# Shaping a minibinder for an amidohydrolase-related protein

The target is an amidohydrolase-related domain-containing protein from Actinomycetes, possibly one domain of it. Its site is mostly loops, with a nonpolar patch bordered by arginines.

Target sequence: MTAGSIQGRHAGSGDVLTITYDTERILAINRSRDPANDVPILSAGLIDAQVNGFRGHDVNAADGTSGTIQEITAELAKVGVTTWVPTIITASENSILAALGRIEQARKADVVVANAIPSVHIEGPFISDQDGPRGVHDADQIRPIDSVEVSRWQSVGARIGVVTVSPHAADAVDQIAKLCSLGITVAIGHTHATPEQIIAAVDAGATLSTHLGNGIESYIRRHPNPIWTQLADDRLTCGLIADGHHLPGDTLEVMLRAKGPDKAFLVSDATALAGHPPGLYETAVGGVVDLNAEGRLSYVGTDFLAGAAASLADGLRNVLQVTTAGLPQALRLVTENPARIIPGARPGLGRLRVGAPSDFVLLTENGEVLKVVQSGKNVSRA

Starting binder, 63 residues in three helices: NEYKEEVIEMLEDILELVKNSDDQDEEMIEELEEIIDYLKENDLSDEEIEDILDDFYDKYYDD

Co-folded model of the target and the binder:
């Protein structure tokens, strides 16, 4: 029955834990309060709620297969991410249905993939078409919120957990309420909506902010503004890109303080270029991007970010370097906090407790990943 | 409620572990059986389920 055992120090309590597990669950946790030896930090496996691709594999690629989803799952596990939410961006309905199909097929084919992917995030197409908020999304495919279309997406089989919308249209309140009635978690992002429209969206049932501070206009008025409004509303839990390029360190610090211990989580928002060496790359949409030595991805000839090229583990390390967060708080941003907001998350996900999923990482105090266990199985080193 | 069903399955597995343990904590067994029955008989939000779980873990595992 027991698949293995793992030992490390809990970041919060300082206790040395010895955990026994099978391929599904933690079976027992033995604690020692005597400092025994120099053991690494033991955490639940890292949880990335927003991944577009990783290490050459793209969730949204038209020529993708279920094998693409398996490869992303495997490559993320090598860097400590044992749970992830595949993120489909603005596209035609047929392209969205095809991407959902590939994800469902991958989950059906492999229980480790099924465990790793609790649900899917559809980021768009119900977002702003304005330059700035739109970002990299295809303007020709952007369309008003359509809960009837979303109900058709649900027929594919893969659980749709989160839909990111811009609540700028007059019918947004009605459509958000309809999405919530379908069991969809509604996130606000890629938006030019006013603070008043954001509050109305939250009143209608929206509970998340997608990569707060990004995917918005370059210039906003000081007060009121949509960033302050979302930070102030405790009904919203915010996702933050902590790669060192999307949010400055002082911005990240203030956002974490404003949301407190429970209402923020990190996402990588990683693209297929995440994990690539520095260089010039051609995107699927025909633009050329530059991945520099610091990991910043930009369109050639501009200072415009072209997406994220860092892993969630890189974001964890950056938070430790550029904010006042200690390791226990920083680990919650990539374990317990995202687990709480991901639809389809198994009981105990992101926590070290008997019955919780058998996903683990060993870390240095600086957040370097040393060892990974996913679904009770050792993962090759990254 | 799919989450509720998964929590019930998890608690049934924990119940089996406790019944097969050397000390067979009878109070914990009775409480697990009561929680499982309560979950099966009631419509609960995910938050309400998490509160029940947190109380259970605080009592039996965090001491």
């Amino acid at each position: 029955m027991t698949a293995g055992s793992i030992q490390g120090r809990h970041a919060g309590s300082g206790d040395v834990l010895t955990i026994t597990y099978d391929t599904e669950r933690i079976l027992a946790i033995n604690r020692s309060r005597d400092p025994a030896n120099d053991v690494p930090i033991l955490s639940a496996g890292l949880i990335d709620a927003q991944v577009n691709g990783f290490r050459g594999h793209d969730v949204n690629a038209a020529d993708g297969t279920s094998g693409t989803i398996q490869e992303i799952t495997a490559e993320l596990a090598k860097v400590g991410v044992t749970t992830w939410v595949p993120t489909i961006i603005t596209a035609s309905e047929n392209s969205i249905l095809a991407a959902l199909g590939r994800i469902e097929q991958a989950r059906k084919a492999d229980v480790v993939v099924a465990n790793a992917i609790p649900s899917v995030h559809i980021e768009g197409p119900f977002i702003s078409d304005q330059d700035g908020p739109r970002g990299v999304h295809d303007a020709d495919q952007i369309r008003p919120i359509d809960s009837v279309e979303v109900s058709r997406w649900q027929s594919v089989g893969a659980r749709i957990g989160v839909v990111t919308v811009s609540p700028h249209a007059a019918d947004a309140v009605d459509q958000i309420a309809k999405l919530c009635s379908l069991g969809i978690t509604v996130a606000i992002g890629h938006t030019h909506a006013t603070p008043e429209q954001i509050i109305a969206a939250v009143d209608a049932g929206a509970t998340l902010s997608t990569h707060l501070g990004n995917g918005i206009e370059s210039y906003i008025r000081r007060h009121p503004n949509p960033i302050w409004t979302q930070l102030a509303d405790d009904r919203l839990t915010c996702g933050l890109i902590a790669d060192g390029h999307h949010l400055p360190g002082d911005t990240l610090e203030v956002m974490l303080r404003a949301k407190g211990p429970d209402k923020a989580f990190l996402v990588s928002d990683a693209t297929a270029l995440a994990g690539h060496p520095p260089g010039l790359y051609e995107t699927a949409v025909g633009g050329v991007v530059d991945l520099n030595a610091e990991g910043r991805l930009s369109y050639v000839g501009t200072d415009f970010l072209a997406g994220a090229a860092a892993s969630l583990a890189d974001g964890l390390r950056n938070v430790l370097q550029v904010t006042t967060a200690g390791l226990p708080q920083a680990l919650r941003l990539v374990t317990e906090n995202p687990a709480r907001i991901i639809p389809g998350a198994r009981p105990g996900l992101g926590r070290l407790r008997v019955g919780a999923p058998s996903d683990f990482v060993l870390l240095t105090e600086n957040g370097e990943v040393l060892k990974v266990v996913q679904s009770g199985k050792n993962v090759s080193r990254a | 409620n799919e989450y509720k069903e998964e929590v019930i399955e998890m608690l049934e597995d924990i119940l089996e572990l406790v019944k097969n343990s050397d000390d067979q904590d009878e109070e914990m067994i009775e409480e697990l059986e009561e929680i499982i029955d309560y979950l099966k008989e009631n419509d609960l939000s995910d938050e309400e389920i998490e509160d029940i779980l947190d109380d259970f873990y605080d009592k039996y595992y965090d001491d």

Binder helix 1 lies along target R25, L27, P347, V354 and G355, while helix 3 meets target R351, R353 and V354. All structures and binding effects here are model predictions, not experimental findings. Each mutant is made from the best design so far, called the reference, and compared with it.

## Mutant 1

Would ordering E2→R/D54→L give me a better binder than the starting design?

No, a far worse one is predicted. Binder E2 trades its salt bridge with target R159 for a like-charge encounter with target R107. On helix 3, D54 gives up bridges to target R351 and R353, and leucine only grazes the latter. Either loss of charge pairing could be responsible.

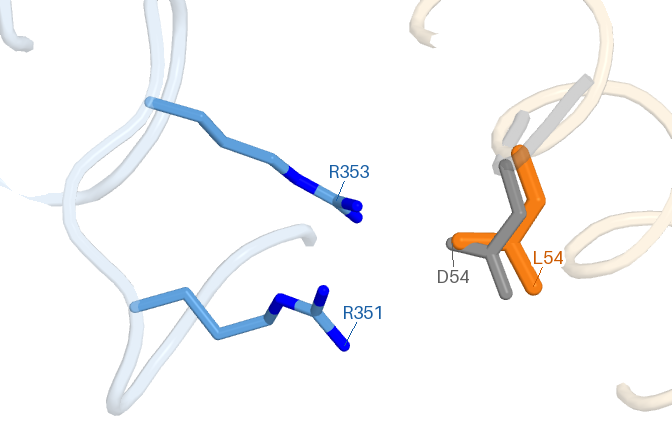
D54→L beside target R351 and R353, with the old side chain gray, the new one orange and target residues blue. Each close-up shows one of several predicted models, with close polar atoms joined by dashes; a bond that most other predictions lack is treated as absent in the text.

## Mutant 2

Consider D13→A/E50→W/Y61→F. Does it raise, lower or preserve binding?

It sharply lowers predicted binding. In the reference, D13 pairs with target R25, E50 brushes target R353, and Y61 rests on target V354. The mutant cannot be placed reliably, so its contacts offer no explanation.

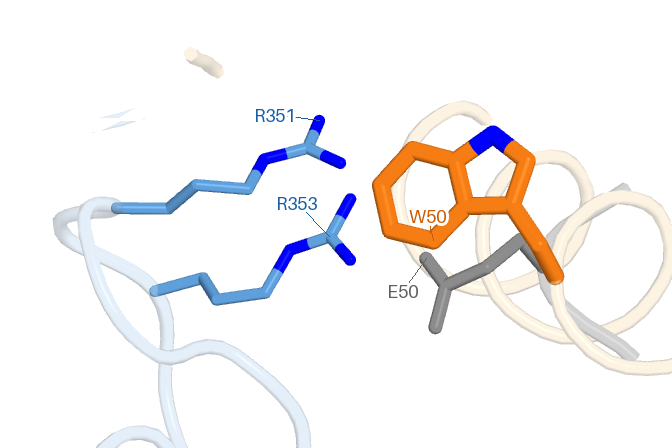
E50→W near target R351 and R353, with the mutant laid onto the reference's pose.

## Mutant 3

Would E9→D/E50→R outcompete the reference for the target?

Plausibly not; they look evenly matched in the model. Shortening binder E9 removes a like-charge approach to target E24, leaving a faint touch on target R25. Position 50 exchanges marginal contact with target R353 for marginal contact with target R340. Both positions seem peripheral.

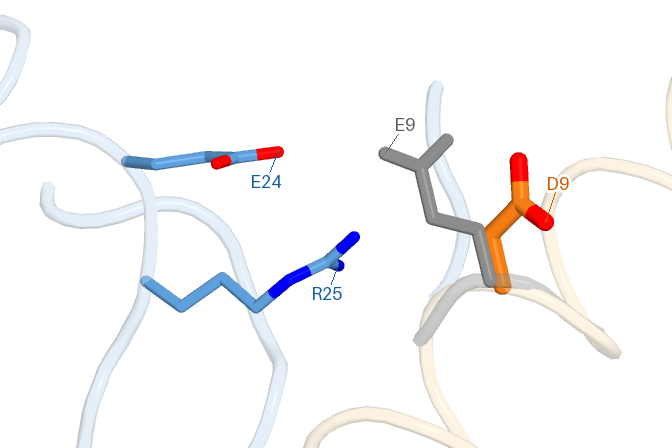
E9→D beside target E24 and R25.

## Mutant 4

Would E6→A/D46→R disrupt binding?

No, it is predicted to enhance binding, and this mutant becomes the reference. Binder A6 sits against target P347 as glutamate does, without bringing a charge to that nonpolar ring. On helix 3, D46 has no lasting partner, whereas arginine just reaches target A339 and R340. Either swap could supply the gain.

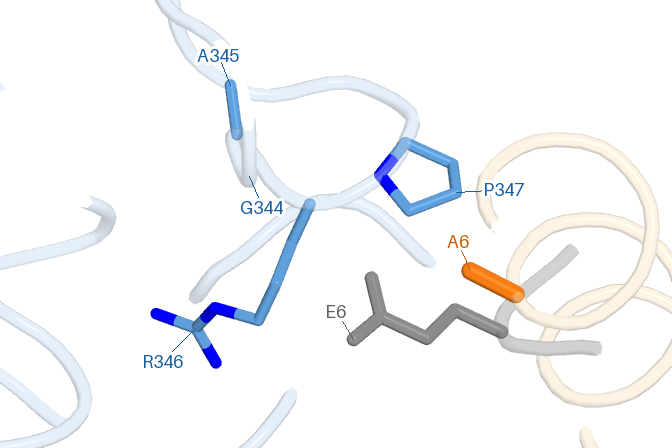
E6→A beside target G344, A345, R346 and P347.

## Mutant 5

Is binding increased, decreased or unchanged by E9→D/I14→V/M28→A?

Essentially unchanged in the prediction, so the reference stays. Binder D9 again avoids target E24, and the smaller V14 keeps target V354 but loses G355. Position 28, on helix 2, remains out of contact. Binder R46 gains a hydrogen bond to the backbone of target I342, with no evident net benefit.

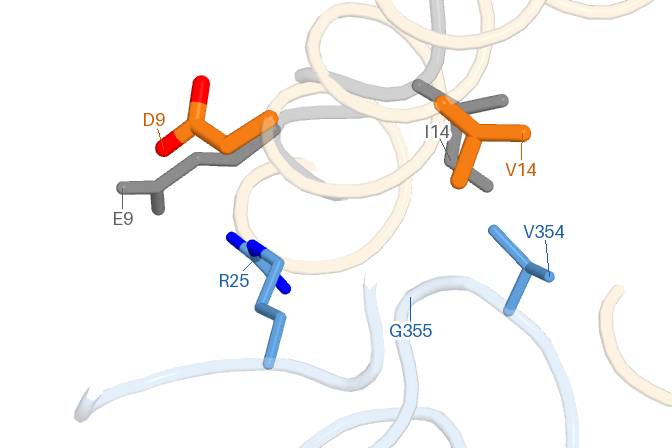
I14→V and E9→D with target R25, V354 and G355.

## Mutant 6

Would E47→Q/D63→L be preferred over the reference for engaging the target?

No; neither is expected to bind better. Binder position 47 has no steady partner in either form. At the binder's tail, D63 skims target R31 and R353, while leucine settles against target L17, I29 and L352. A chain end may be too mobile to profit from such nonpolar packing.

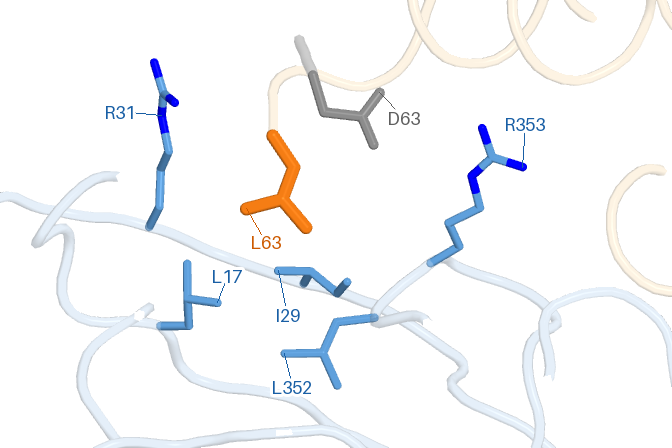
D63→L among target L17, I29, R31, L352 and R353.

## Mutant 7

Would ordering Y3→I/Y57→Q/D62→W give me a better binder than I have now?

No, the prediction is far worse. In the reference, Y3 covers target P347, D62 grazes target R31, and Y57 lies against target R353 while hydrogen-bonding to the backbone of target V354. No dependable bound arrangement emerges for the mutant. Losing the aromatic rings is a plausible cause, although the bulky tryptophan may contribute.

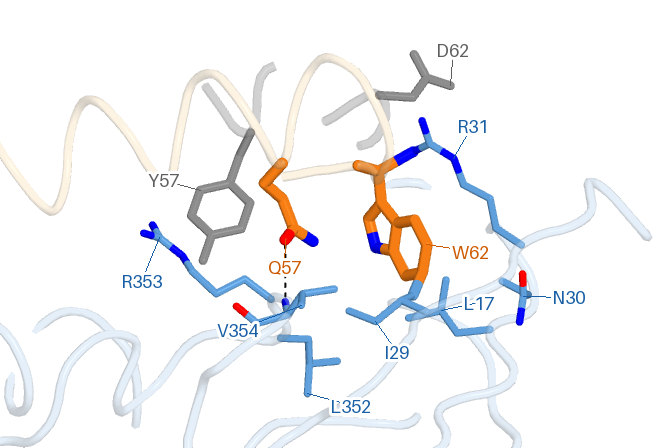
Y57→Q and D62→W with target residues including R31, R353 and V354.

## Mutant 8

Consider Y3→M/Y57→W. Does it raise, lower or preserve binding?

It greatly lowers modelled binding. Binder M3 loses tyrosine's hold on target P347. W57 retains the contact with target R353 and the backbone bond to target V354, and adds target G348 and R351. However, binder D54 loses its bridge to target R353, and binder D13 stops packing against target R25. The larger ring may shift the binder, or the missing Y3 may be what matters.

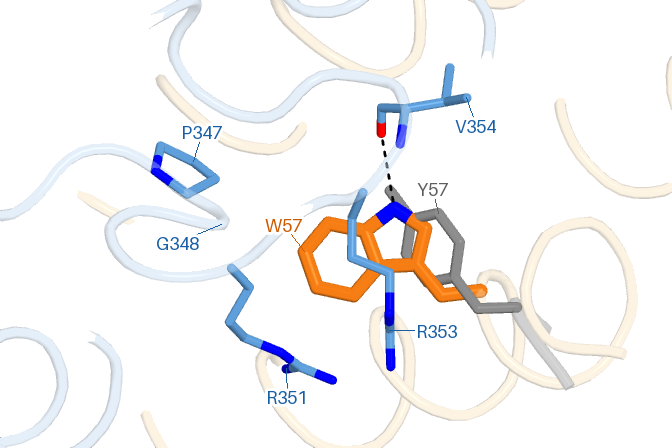
Y57→W among target P347, G348, R351, R353 and V354.

## Mutant 9

Would V7→A/E31→A/E47→Q outcompete the reference?

Yes, the model suggests it would, and it becomes the reference. Binder A7 touches target P347 more lightly than valine does, and positions 31 and 47 stay out of contact. Meanwhile, binder R46 gains hydrogen bonds to the backbone of target R340 and I342. Less bulk at position 7 may let arginine settle against the carbonyls there, but no swap is tested alone.

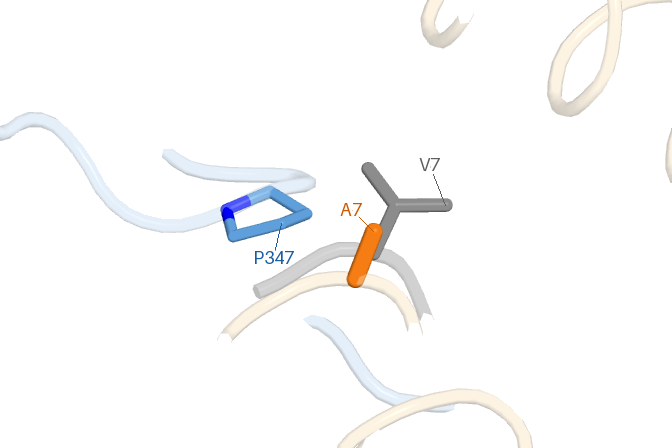
V7→A beside target P347.

## Mutant 10

Would E9→R/L17→F/R46→P disrupt binding?

Yes, predicted binding is severely disrupted. Binder R46 bonds to the backbone of target A339, R340 and I342; proline loses all of this and may also distort helix 3. That seems the likeliest cause, since binder position 9 still skims target R25, and F17 keeps target L27 while adding A28. New salt bridges from binder E50 to target R351 and R353 do not compensate.

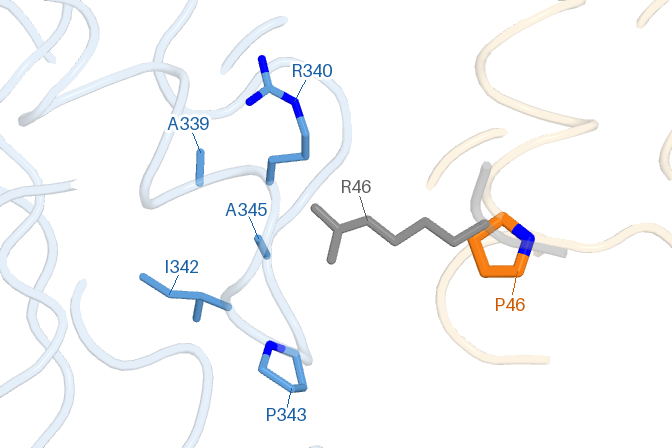
R46→P beside target A339, R340, I342, P343 and A345.

## Mutant 11

Is binding increased, decreased or unchanged by D37→E/D63→L?

Computed binding is about unchanged. Position 37, on helix 2, stays out of contact. In the current reference, D63 lies against target R353 and forms a salt bridge with it. Leucine exchanges that for target L17 and I29, while binder D62 gains a bridge to target R31. These changes may cancel.

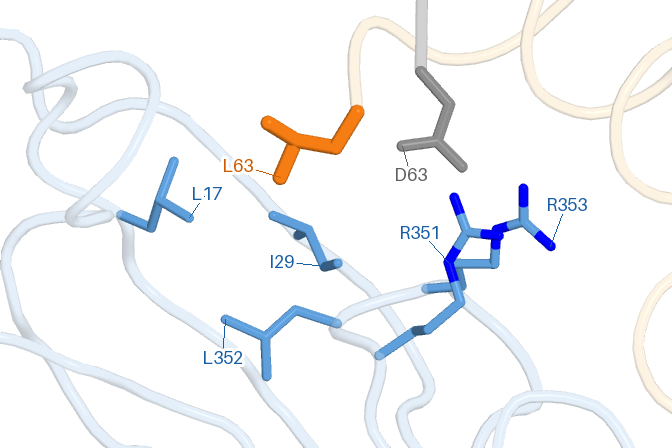
D63→L with target L17, I29, R351, L352 and R353.

## Mutant 12

Would D23→E/D63→L be preferred over the reference?

No; neither has a predicted advantage. Binder loop position 23 keeps its charge and still lacks a target partner. L63 again leaves target R353, this time for target L17, I29 and R31, suggesting that the tail has comparable alternative resting places.

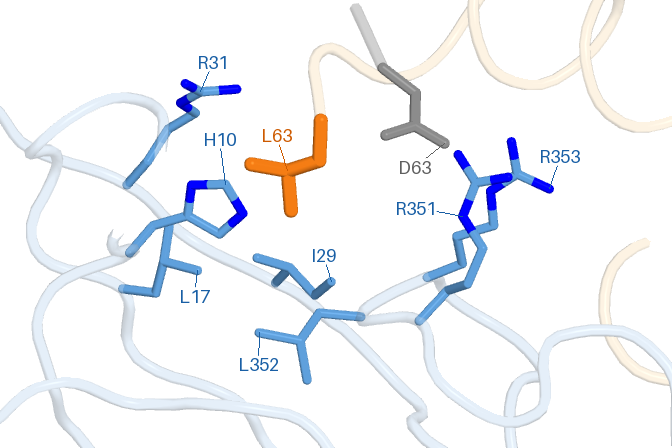
D63→L with target residues including L17, I29, R31 and R353.

## Mutant 13

Would ordering I14→V/E41→T/D63→L give me a better binder?

No, an equivalent one is expected. Binder V14 keeps target V354 and releases G355, position 41 stays off the interface, and L63 moves from target R353 to target R31. Neither lost contact appears essential.

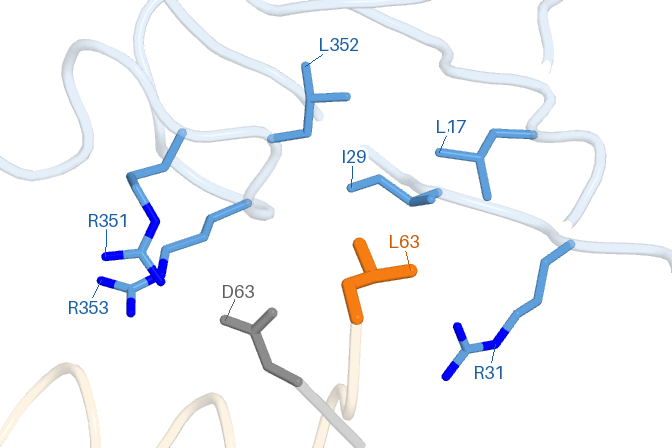
D63→L near target L17, I29, R31, R351, L352 and R353.

## Mutant 14

Consider D13→A/I14→V. Does it raise, lower or preserve binding?

It roughly preserves predicted binding. Binder A13 still rests on target R25, shedding both the salt bridge to it and a like-charge approach to target E24, which may offset each other. V14 again keeps only target V354, and binder M10 loses contact with target R25. This tolerance points toward E50→W or Y61→F as the trouble in mutant 2, though the reference has since changed.

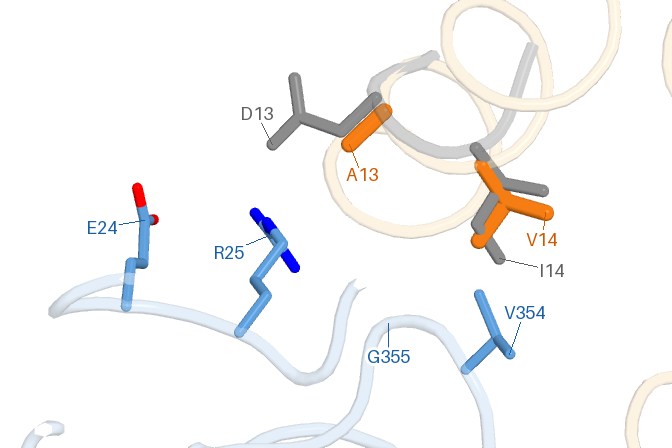
I14→V and D13→A with target E24, R25, V354 and G355.

## Mutant 15

Would M10→I/Y61→M outcompete the reference?

No, it is predicted to lose. Both positions keep their partners: target R25, P347 and G355 for I10, and target V354 for M61. Nearby, binder D13 and I14 lose their packing on target R25 and G355 respectively, while binder Y3 gains target R346 and binder E9 bridges to target R25. Branched isoleucine may reseat helix 1, or the ring at 61 may matter; the contacts do not settle which.

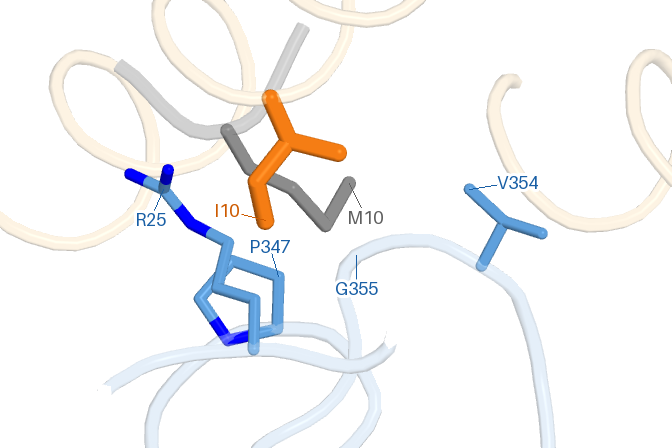
M10→I among target R25, P347, V354 and G355.

## What this target wants

The best design is mutant 9, which carries E6→A/V7→A/E31→A/D46→R/E47→Q. It is predicted to bind better than the start, with a confidently modelled interface.

Final sequence: NEYKEAAIEMLEDILELVKNSDDQDEEMIEALEEIIDYLKENDLSRQEIEDILDDFYDKYYDD

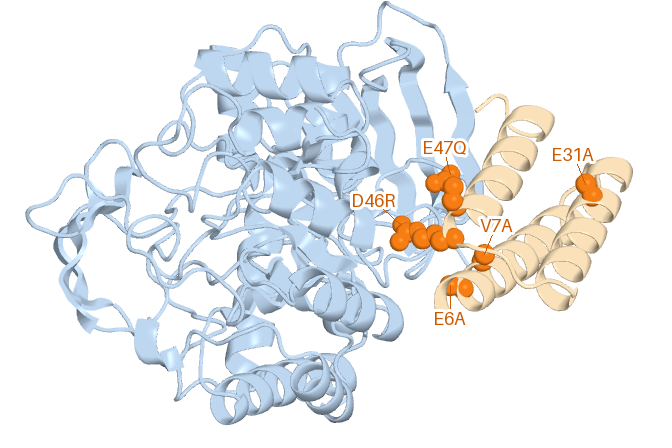
The whole final complex, with the target pale blue, the binder pale orange and side chains that differ from the start as orange spheres.

The predictions favor a largely nonpolar face on binder helix 1: Y3, M10, isoleucine or valine at 14, and L17, covering target P347, G355, V354 and L27. Alanines at binder positions 6 and 7 accompany the gains. The favored designs also keep acidic E2 and D54 opposite target arginines, R46 reaching the target backbone, and tyrosines at 57 and 61 beside target V354.

Binder positions 9, 13 and 63 and the tested helix 2 sites look more tolerant. The predictions argue against removing the acids at 2 and 54, replacing the interface tyrosines or M10, and putting proline at 46, although each warning rests on swaps made in combination.